A minibinder against acyl-coenzyme A thioesterase 13

The starting design is an 81-residue minibinder that lays a strand along the edge of a sheet in its target, acyl-coenzyme A thioesterase 13 from a plant of the order Sapindales. All structures and binding effects here are computed, and experiments might show something different.

Target sequence: MRMKEDDDALQASIKMLERTSKGVECSELEAITFQGIQAVELRTGFLRCYFVIPIHAADQDGNWHAGAIATLIDGLGALTVNSFTGKSKASVDLTISLYYSAKIQEEVEIEAKVVGSRGKLTSVLVEVKRKGNGELIALGKNWMTSKL

Starting binder sequence: DPEYGFALAGALSRFPGRSFTITITDFKKGEEYKLRYKNRAELKELLKKMKDKTTSERDRRLFELALKAVDKAEKEEEEEQ

The binder's Thr21, Thr23, Thr25 and Phe27 form a ladder of backbone hydrogen bonds with the target's Val92, Leu94, Ile96 and Leu98, while its Phe20, Ile22 and Ile24 cover the same strand with their side chains. From the binder's first helix, Glu3 and Phe6 lean on target His65, and Arg14 makes a salt bridge with target Glu30. The third helix reaches the target's Glu28, Asp59 and His65.

The first candidate is E3P, and the predicted verdict is unchanged binding. Proline removes a negative charge near target Asp59 but gives up most of the contact with target His65. Relief and loss may roughly cancel, and the edit is not kept.

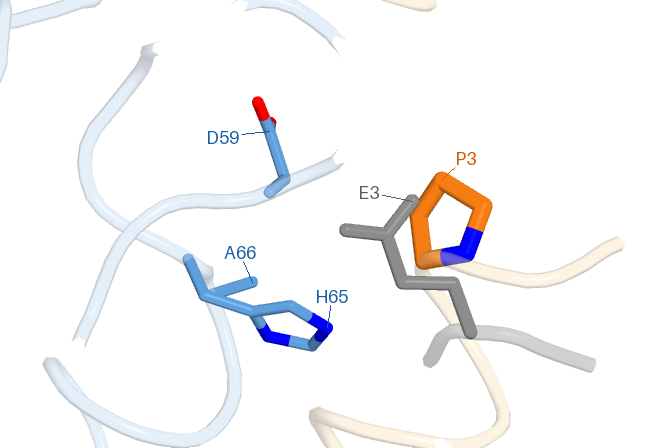
E3P beside target Asp59, His65 and Ala66, with the old side chain in gray, the new one in orange and target residues in blue. In every panel, a dashed line is a polar contact in that particular model; only those that persist from model to model count as bonds in the text.

After F27H, modelled binding is on par with that of the starting design. Histidine rests on target Ser97 and Tyr99 as phenylalanine does and keeps the backbone bond to Leu98. This loop position seems to accept either flat ring, and the starting design stays.

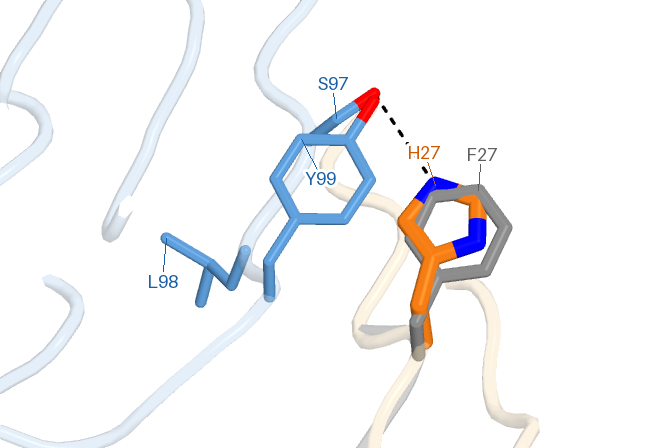
F27H with target Ser97, Leu98 and Tyr99.

With I22L+F27H introduced, predicted affinity holds steady. Leucine takes over the contact with target Leu94, and the binder's His27 now hydrogen-bonds to target Ser97. Other contacts come and go, with the binder's Arg14 losing its salt bridge and settling against target Asp74. Neither edit is carried forward.

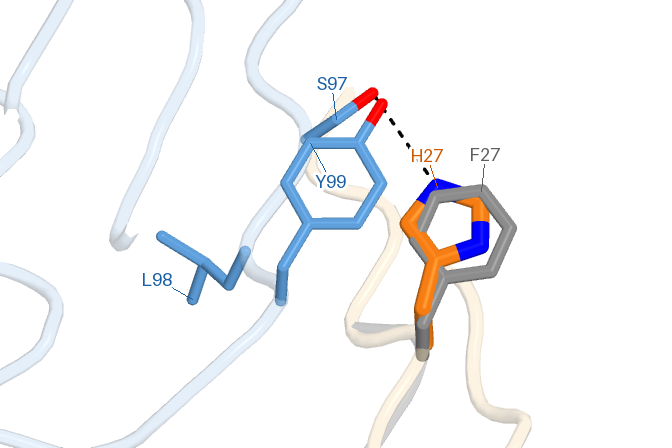
The F27H edit of I22L+F27H, near target Ser97, Leu98 and Tyr99.

The computed verdict on L65M is unchanged binding. The longer methionine keeps the contact with target Glu28 and also reaches Ile32. That extra touch from the third helix apparently counts for little, and the starting design remains the best so far.

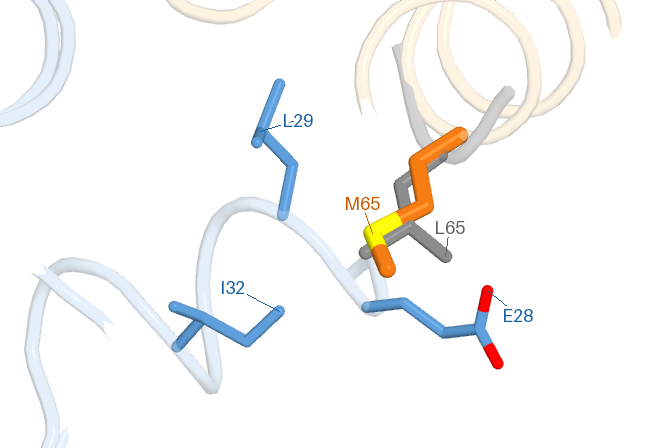
L65M with target Glu28, Leu29 and Ile32.

Binding after A7E+G10Q+R18Y is predicted to be worse than that of the starting design. The binder's Glu7 hydrogen-bonds to the backbone of target Ala68, and its Gln10 to target Thr33, while Tyr18 loses arginine's bond to the backbone of target Ser146. Burying larger polar groups may cost more in lost hydration than their new bonds repay, though no edit is tested alone. All are dropped.

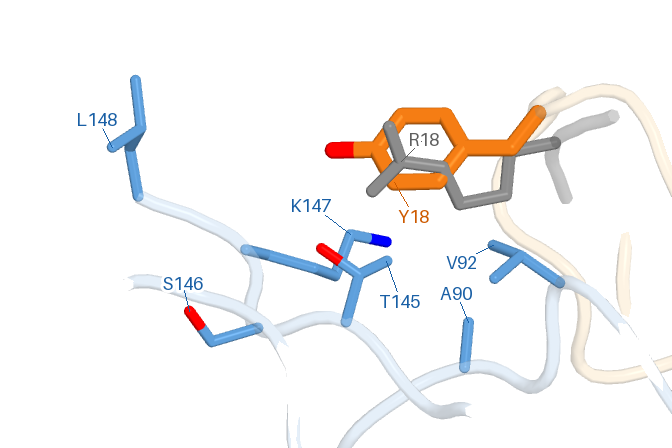
R18Y among target Val92, Thr145, Ser146 and their neighbors.

With A11I+F20M+L65M, predicted affinity rises, and this becomes the best design so far. Where alanine only grazes target Asp74, the binder's Ile11 sits against both Asp74 and Leu94. Its Met20 retains the target's Ser91, Val92 and Leu94 but leaves Asp93, and Met65 merely brushes target Ser27. The binder also shifts, so that its Arg14 trades the salt bridge for a hydrogen bond to target Ser91. Better hydrophobic filling around target Leu94 is a plausible cause, but the credit belongs to the set.

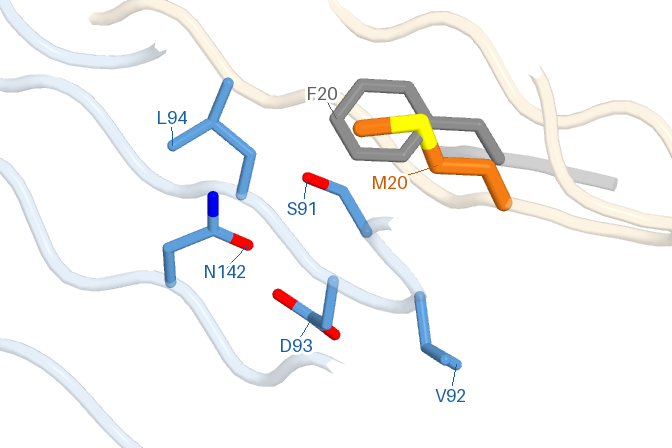
F20M with target Ser91, Val92, Asp93, Leu94 and Asn142.

For F6R+R18M+I24M, the predicted verdict is reduced binding. The binder's Phe6 now spans target Leu29, Thr33, His65 and Gly67, whereas arginine holds only His65, albeit with a hydrogen bond. Met18 lets go of target Leu148, and Met24 adds contacts with target Ala66, Ala70 and Ile96. The losses appear to outweigh the gains, perhaps because a charged chain replaces a broad nonpolar ring poorly. The set is discarded.

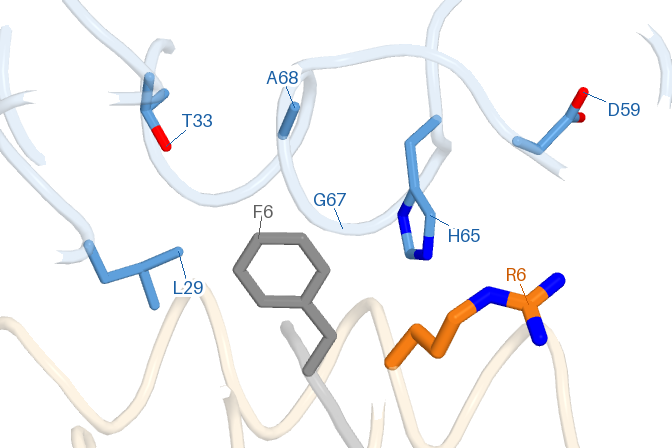
F6R with target Leu29, Thr33, Asp59, His65, Gly67 and Ala68.

After F15G, modelled binding is better than that of the best design so far, and the edit is kept. Phenylalanine lies against target Lys147, while glycine makes no lasting contact, so the contacts do not explain the gain. Glycine may let the loop between the binder's helix and strand turn with less strain.

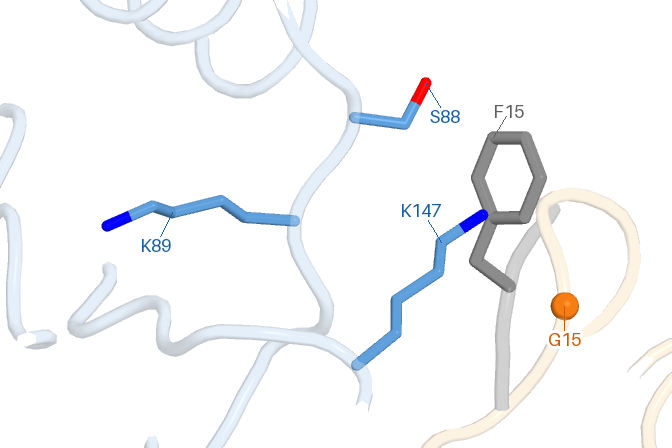
F15G near target Ser88, Lys89 and Lys147.

With E3P introduced into this newer design, computed affinity falls, and glutamate stays. Proline loses the contact with target Ala66, and the binder's Arg14 loses its bond to target Ser91, although its Tyr4 and Ala7 pick up contacts. An edit that is neutral at the start now carries a cost, possibly because the helix sits differently.

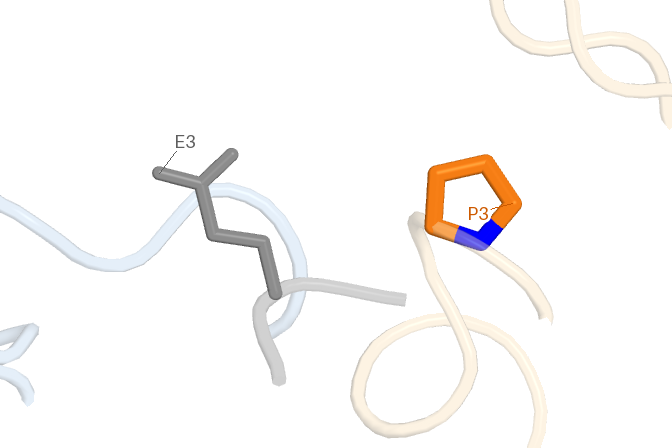
E3P with the old binder laid onto the new pose, and no target residue near enough to draw.

The predicted verdict on D1S+F27H is improved binding, and both edits go forward. Neither aspartate nor serine at the binder's first position holds the target, and His27 repeats phenylalanine's contacts, which leaves the gain unexplained. F27H alone is neutral in the starting design, but that different background cannot establish that serine is responsible here.

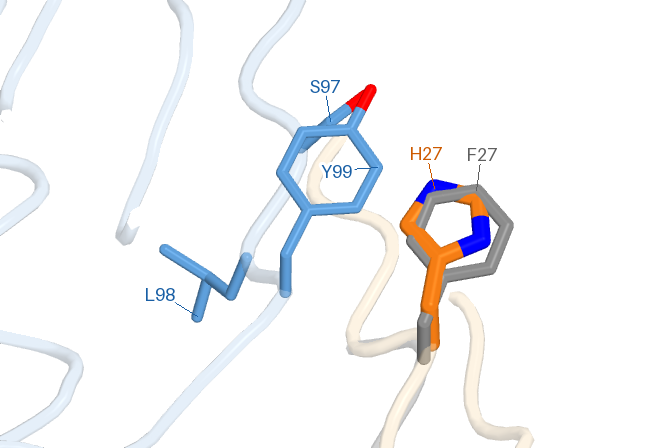
The F27H edit of D1S+F27H, beside target Ser97, Leu98 and Tyr99.

Binding after E3P+E80A is expected to be worse than that of the best design so far. Proline keeps target Ala66 but loses His65, and Ala80 gives up a faint touch on target Leu148. Removing the charge near target Asp59 again brings no net benefit, and the pair is set aside.

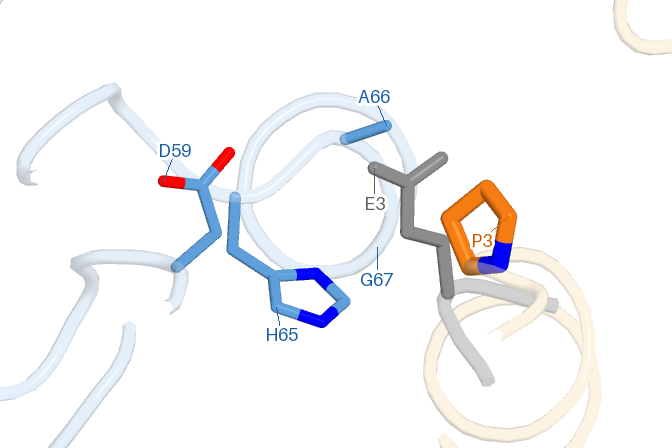
E3P with target Asp59, His65, Ala66 and Gly67.

With P2A+A9I, predicted affinity falls sharply, and neither edit is kept. Binder position 2 has no stable target contact in either form, and position 9 loses only a glancing one with target Leu29. So little change cannot account for the drop, which may instead reflect how the first helix starts or fits within the binder.

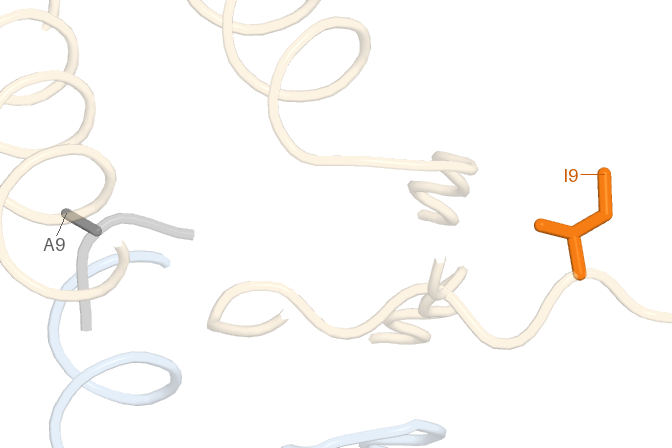
A9I with the old binder overlaid on the new pose, and no target residue within drawing range.

The modelled verdict on E3P+K53A+R60K is reduced binding, so the set is dropped. Proline loses target His65 and Ala66, while binder positions 53 and 60 stay clear of the target before and after. The binder's Arg14 also loses its packing against target Asp74 and Ala78 and its bond to Ser91, suggesting a disturbance along the first helix.

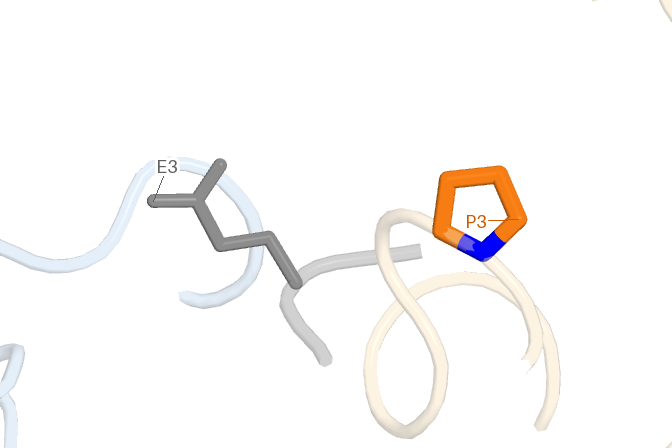
The E3P edit of E3P+K53A+R60K, with the old binder laid onto the new pose and no target residue close enough to show.

After T23A, predicted binding is far worse than that of the best design so far, and threonine stays. The backbone bonds to target Leu94 and Ile96 survive, and modest changes elsewhere, including the binder's Met65 leaving target Leu29, do not explain so large a loss. Threonine's branched side chain favors an extended backbone, so alanine may leave the strand less ready to pair.

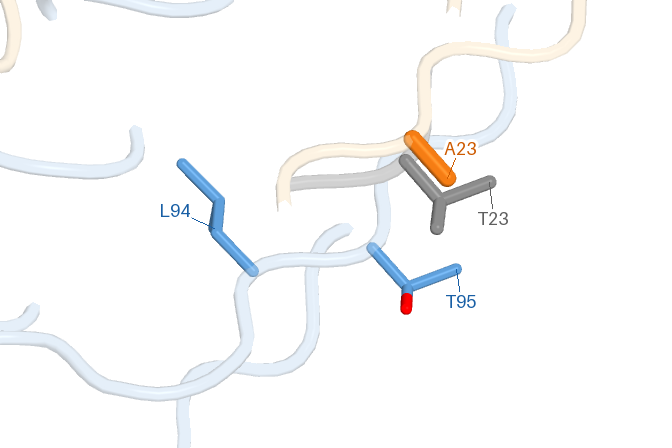
T23A opposite target Leu94 and Thr95.

With T21P+E80A introduced, computed affinity falls steeply, and the pair is discarded. The binder's Pro21 touches target Asp93 and keeps the backbone bond to Leu94 but loses the one to Val92. Proline has no amide hydrogen to donate, which makes the broken strand pairing a likely cause. Ala80 again loses its light touch on target Leu148 and may contribute.

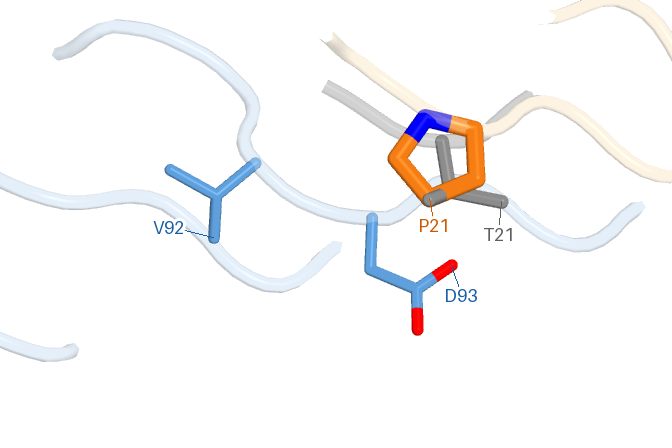
T21P opposite target Val92 and Asp93.

The predicted verdict on R14V+I22G is greatly reduced binding. In the best design so far, the binder's Arg14 lies along target Asp74 and Ala78, forming a salt bridge with Asp74 and a hydrogen bond with Ser91. Short, uncharged valine does none of this, and the binder shifts. Gly22 grazes target Leu94 as isoleucine does, but may also loosen the strand. Neither edit is kept.

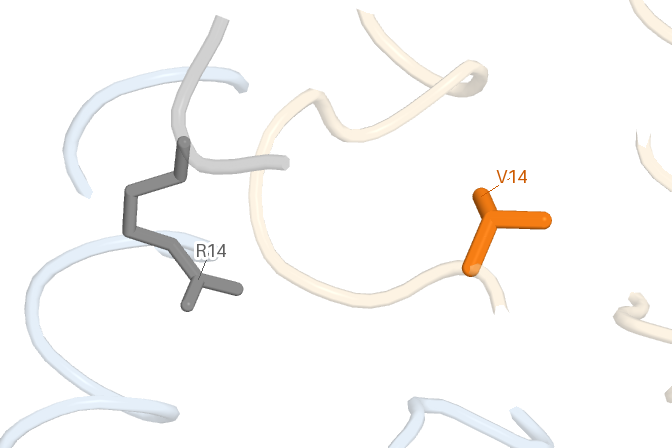
R14V with the old binder superimposed on the new pose, and no target residue near enough to draw.

Modelled binding after G17A+I22L is on par with that of the best design so far, which stays in place. The binder's Ala17 skims target Ala90, Ser91 and Val92, and its Leu22 meets target Leu94 more fully than isoleucine does. These conservative edits appear tolerated without adding anything decisive.

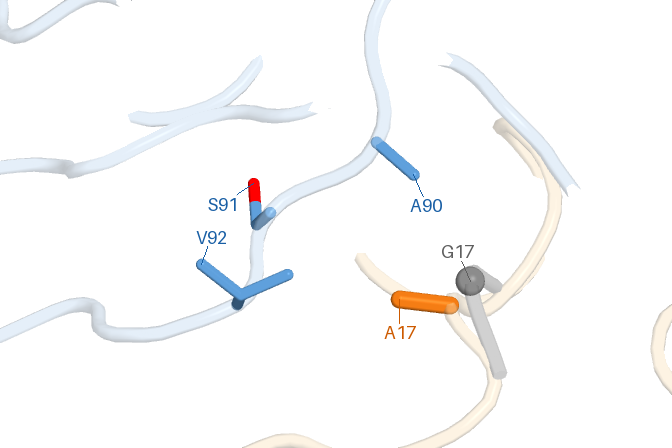
G17A beside target Ala90, Ser91 and Val92.

With I11L+T21N, predicted affinity drops a long way, and both edits are rejected. Leucine still meets target Asp74 and Leu94 and adds a bond from its backbone to Thr71. Asparagine preserves the strand pairing and hydrogen-bonds to target Asp93. Farther off, however, the binder's Glu3 leaves target His65 and Ala66, and its Phe6 leaves target Leu29. Both edits remove a branch next to the backbone, so shape may matter more here than added bonds.

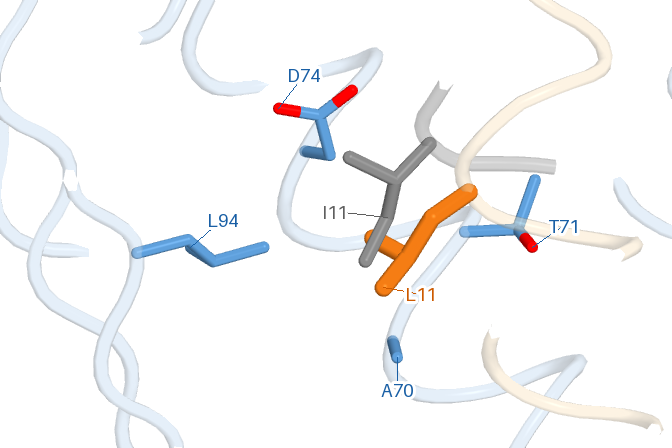
I11L with target Ala70, Thr71, Asp74 and Leu94.

The computed verdict on F6I+R14L+E77Y is reduced binding. Ile6 loses the ring's contacts with target Leu29, His65, Gly67 and Ala68, and Leu14 loses arginine's links to target Asp74 and Ser91. The binder moves, and new contacts, including a bond from its Tyr77 to the backbone of target Leu148, apparently fail to compensate. The set is not kept.

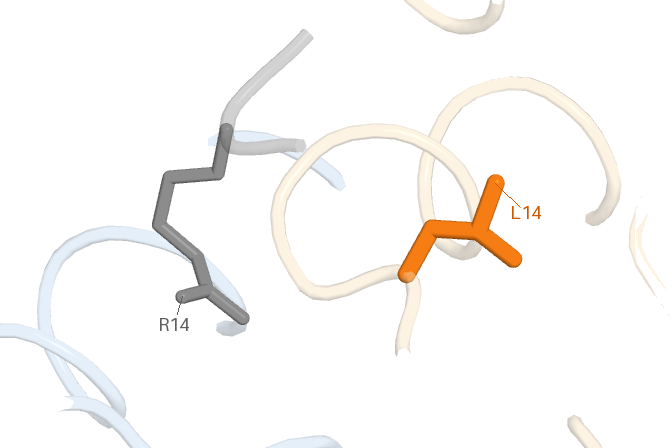
R14L with the old binder laid onto the new pose, and no target residue close enough to show.

The best design overall is therefore the starting binder with D1S+A11I+F15G+F20M+F27H+L65M. It is predicted to bind far better than the start, and its interface is modelled with confidence.

Final binder sequence: SPEYGFALAGILSRGPGRSMTITITDHKKGEEYKLRYKNRAELKELLKKMKDKTTSERDRRLFEMALKAVDKAEKEEEEEQ

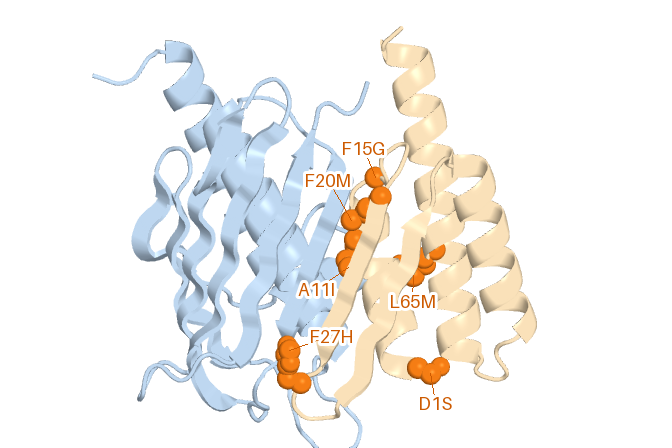
The final complex, with the target in pale blue, the binder in pale orange and side chains that differ from the start as orange spheres.

The predictions favor a binder that pairs an unbroken strand with the target from Val92 to Leu98. Threonine suits binder positions 21 and 23, with Thr25 continuing the pairing and nonpolar Met20 and Ile24 covering the target strand. Position 22 tolerates isoleucine or leucine, and position 27 a phenylalanine or histidine ring against target Tyr99. In the binder's loop before the strand, glycine is favored over phenylalanine at position 15.

On the binder's first helix, the favored arrangement has Glu3 against target His65 and Ala66, an aromatic ring at position 6 between target Leu29 and His65, isoleucine at 11 against target Leu94, and a long, positive arginine at 14 reaching target Asp74 and Ser91. Nonpolar residues at binder positions 62 and 65 add cover for target Leu29. Many of these preferences rest on combined edits and are correspondingly less certain.

The predictions argue against proline at binder position 3 in this arrangement, and against candidates that put proline, glycine, alanine or asparagine in place of the strand's branched residues. They also disfavor sets that enlarge the small residues at positions 7, 9 and 10, or that give up Phe6 or Arg14, even when new hydrogen bonds appear in exchange.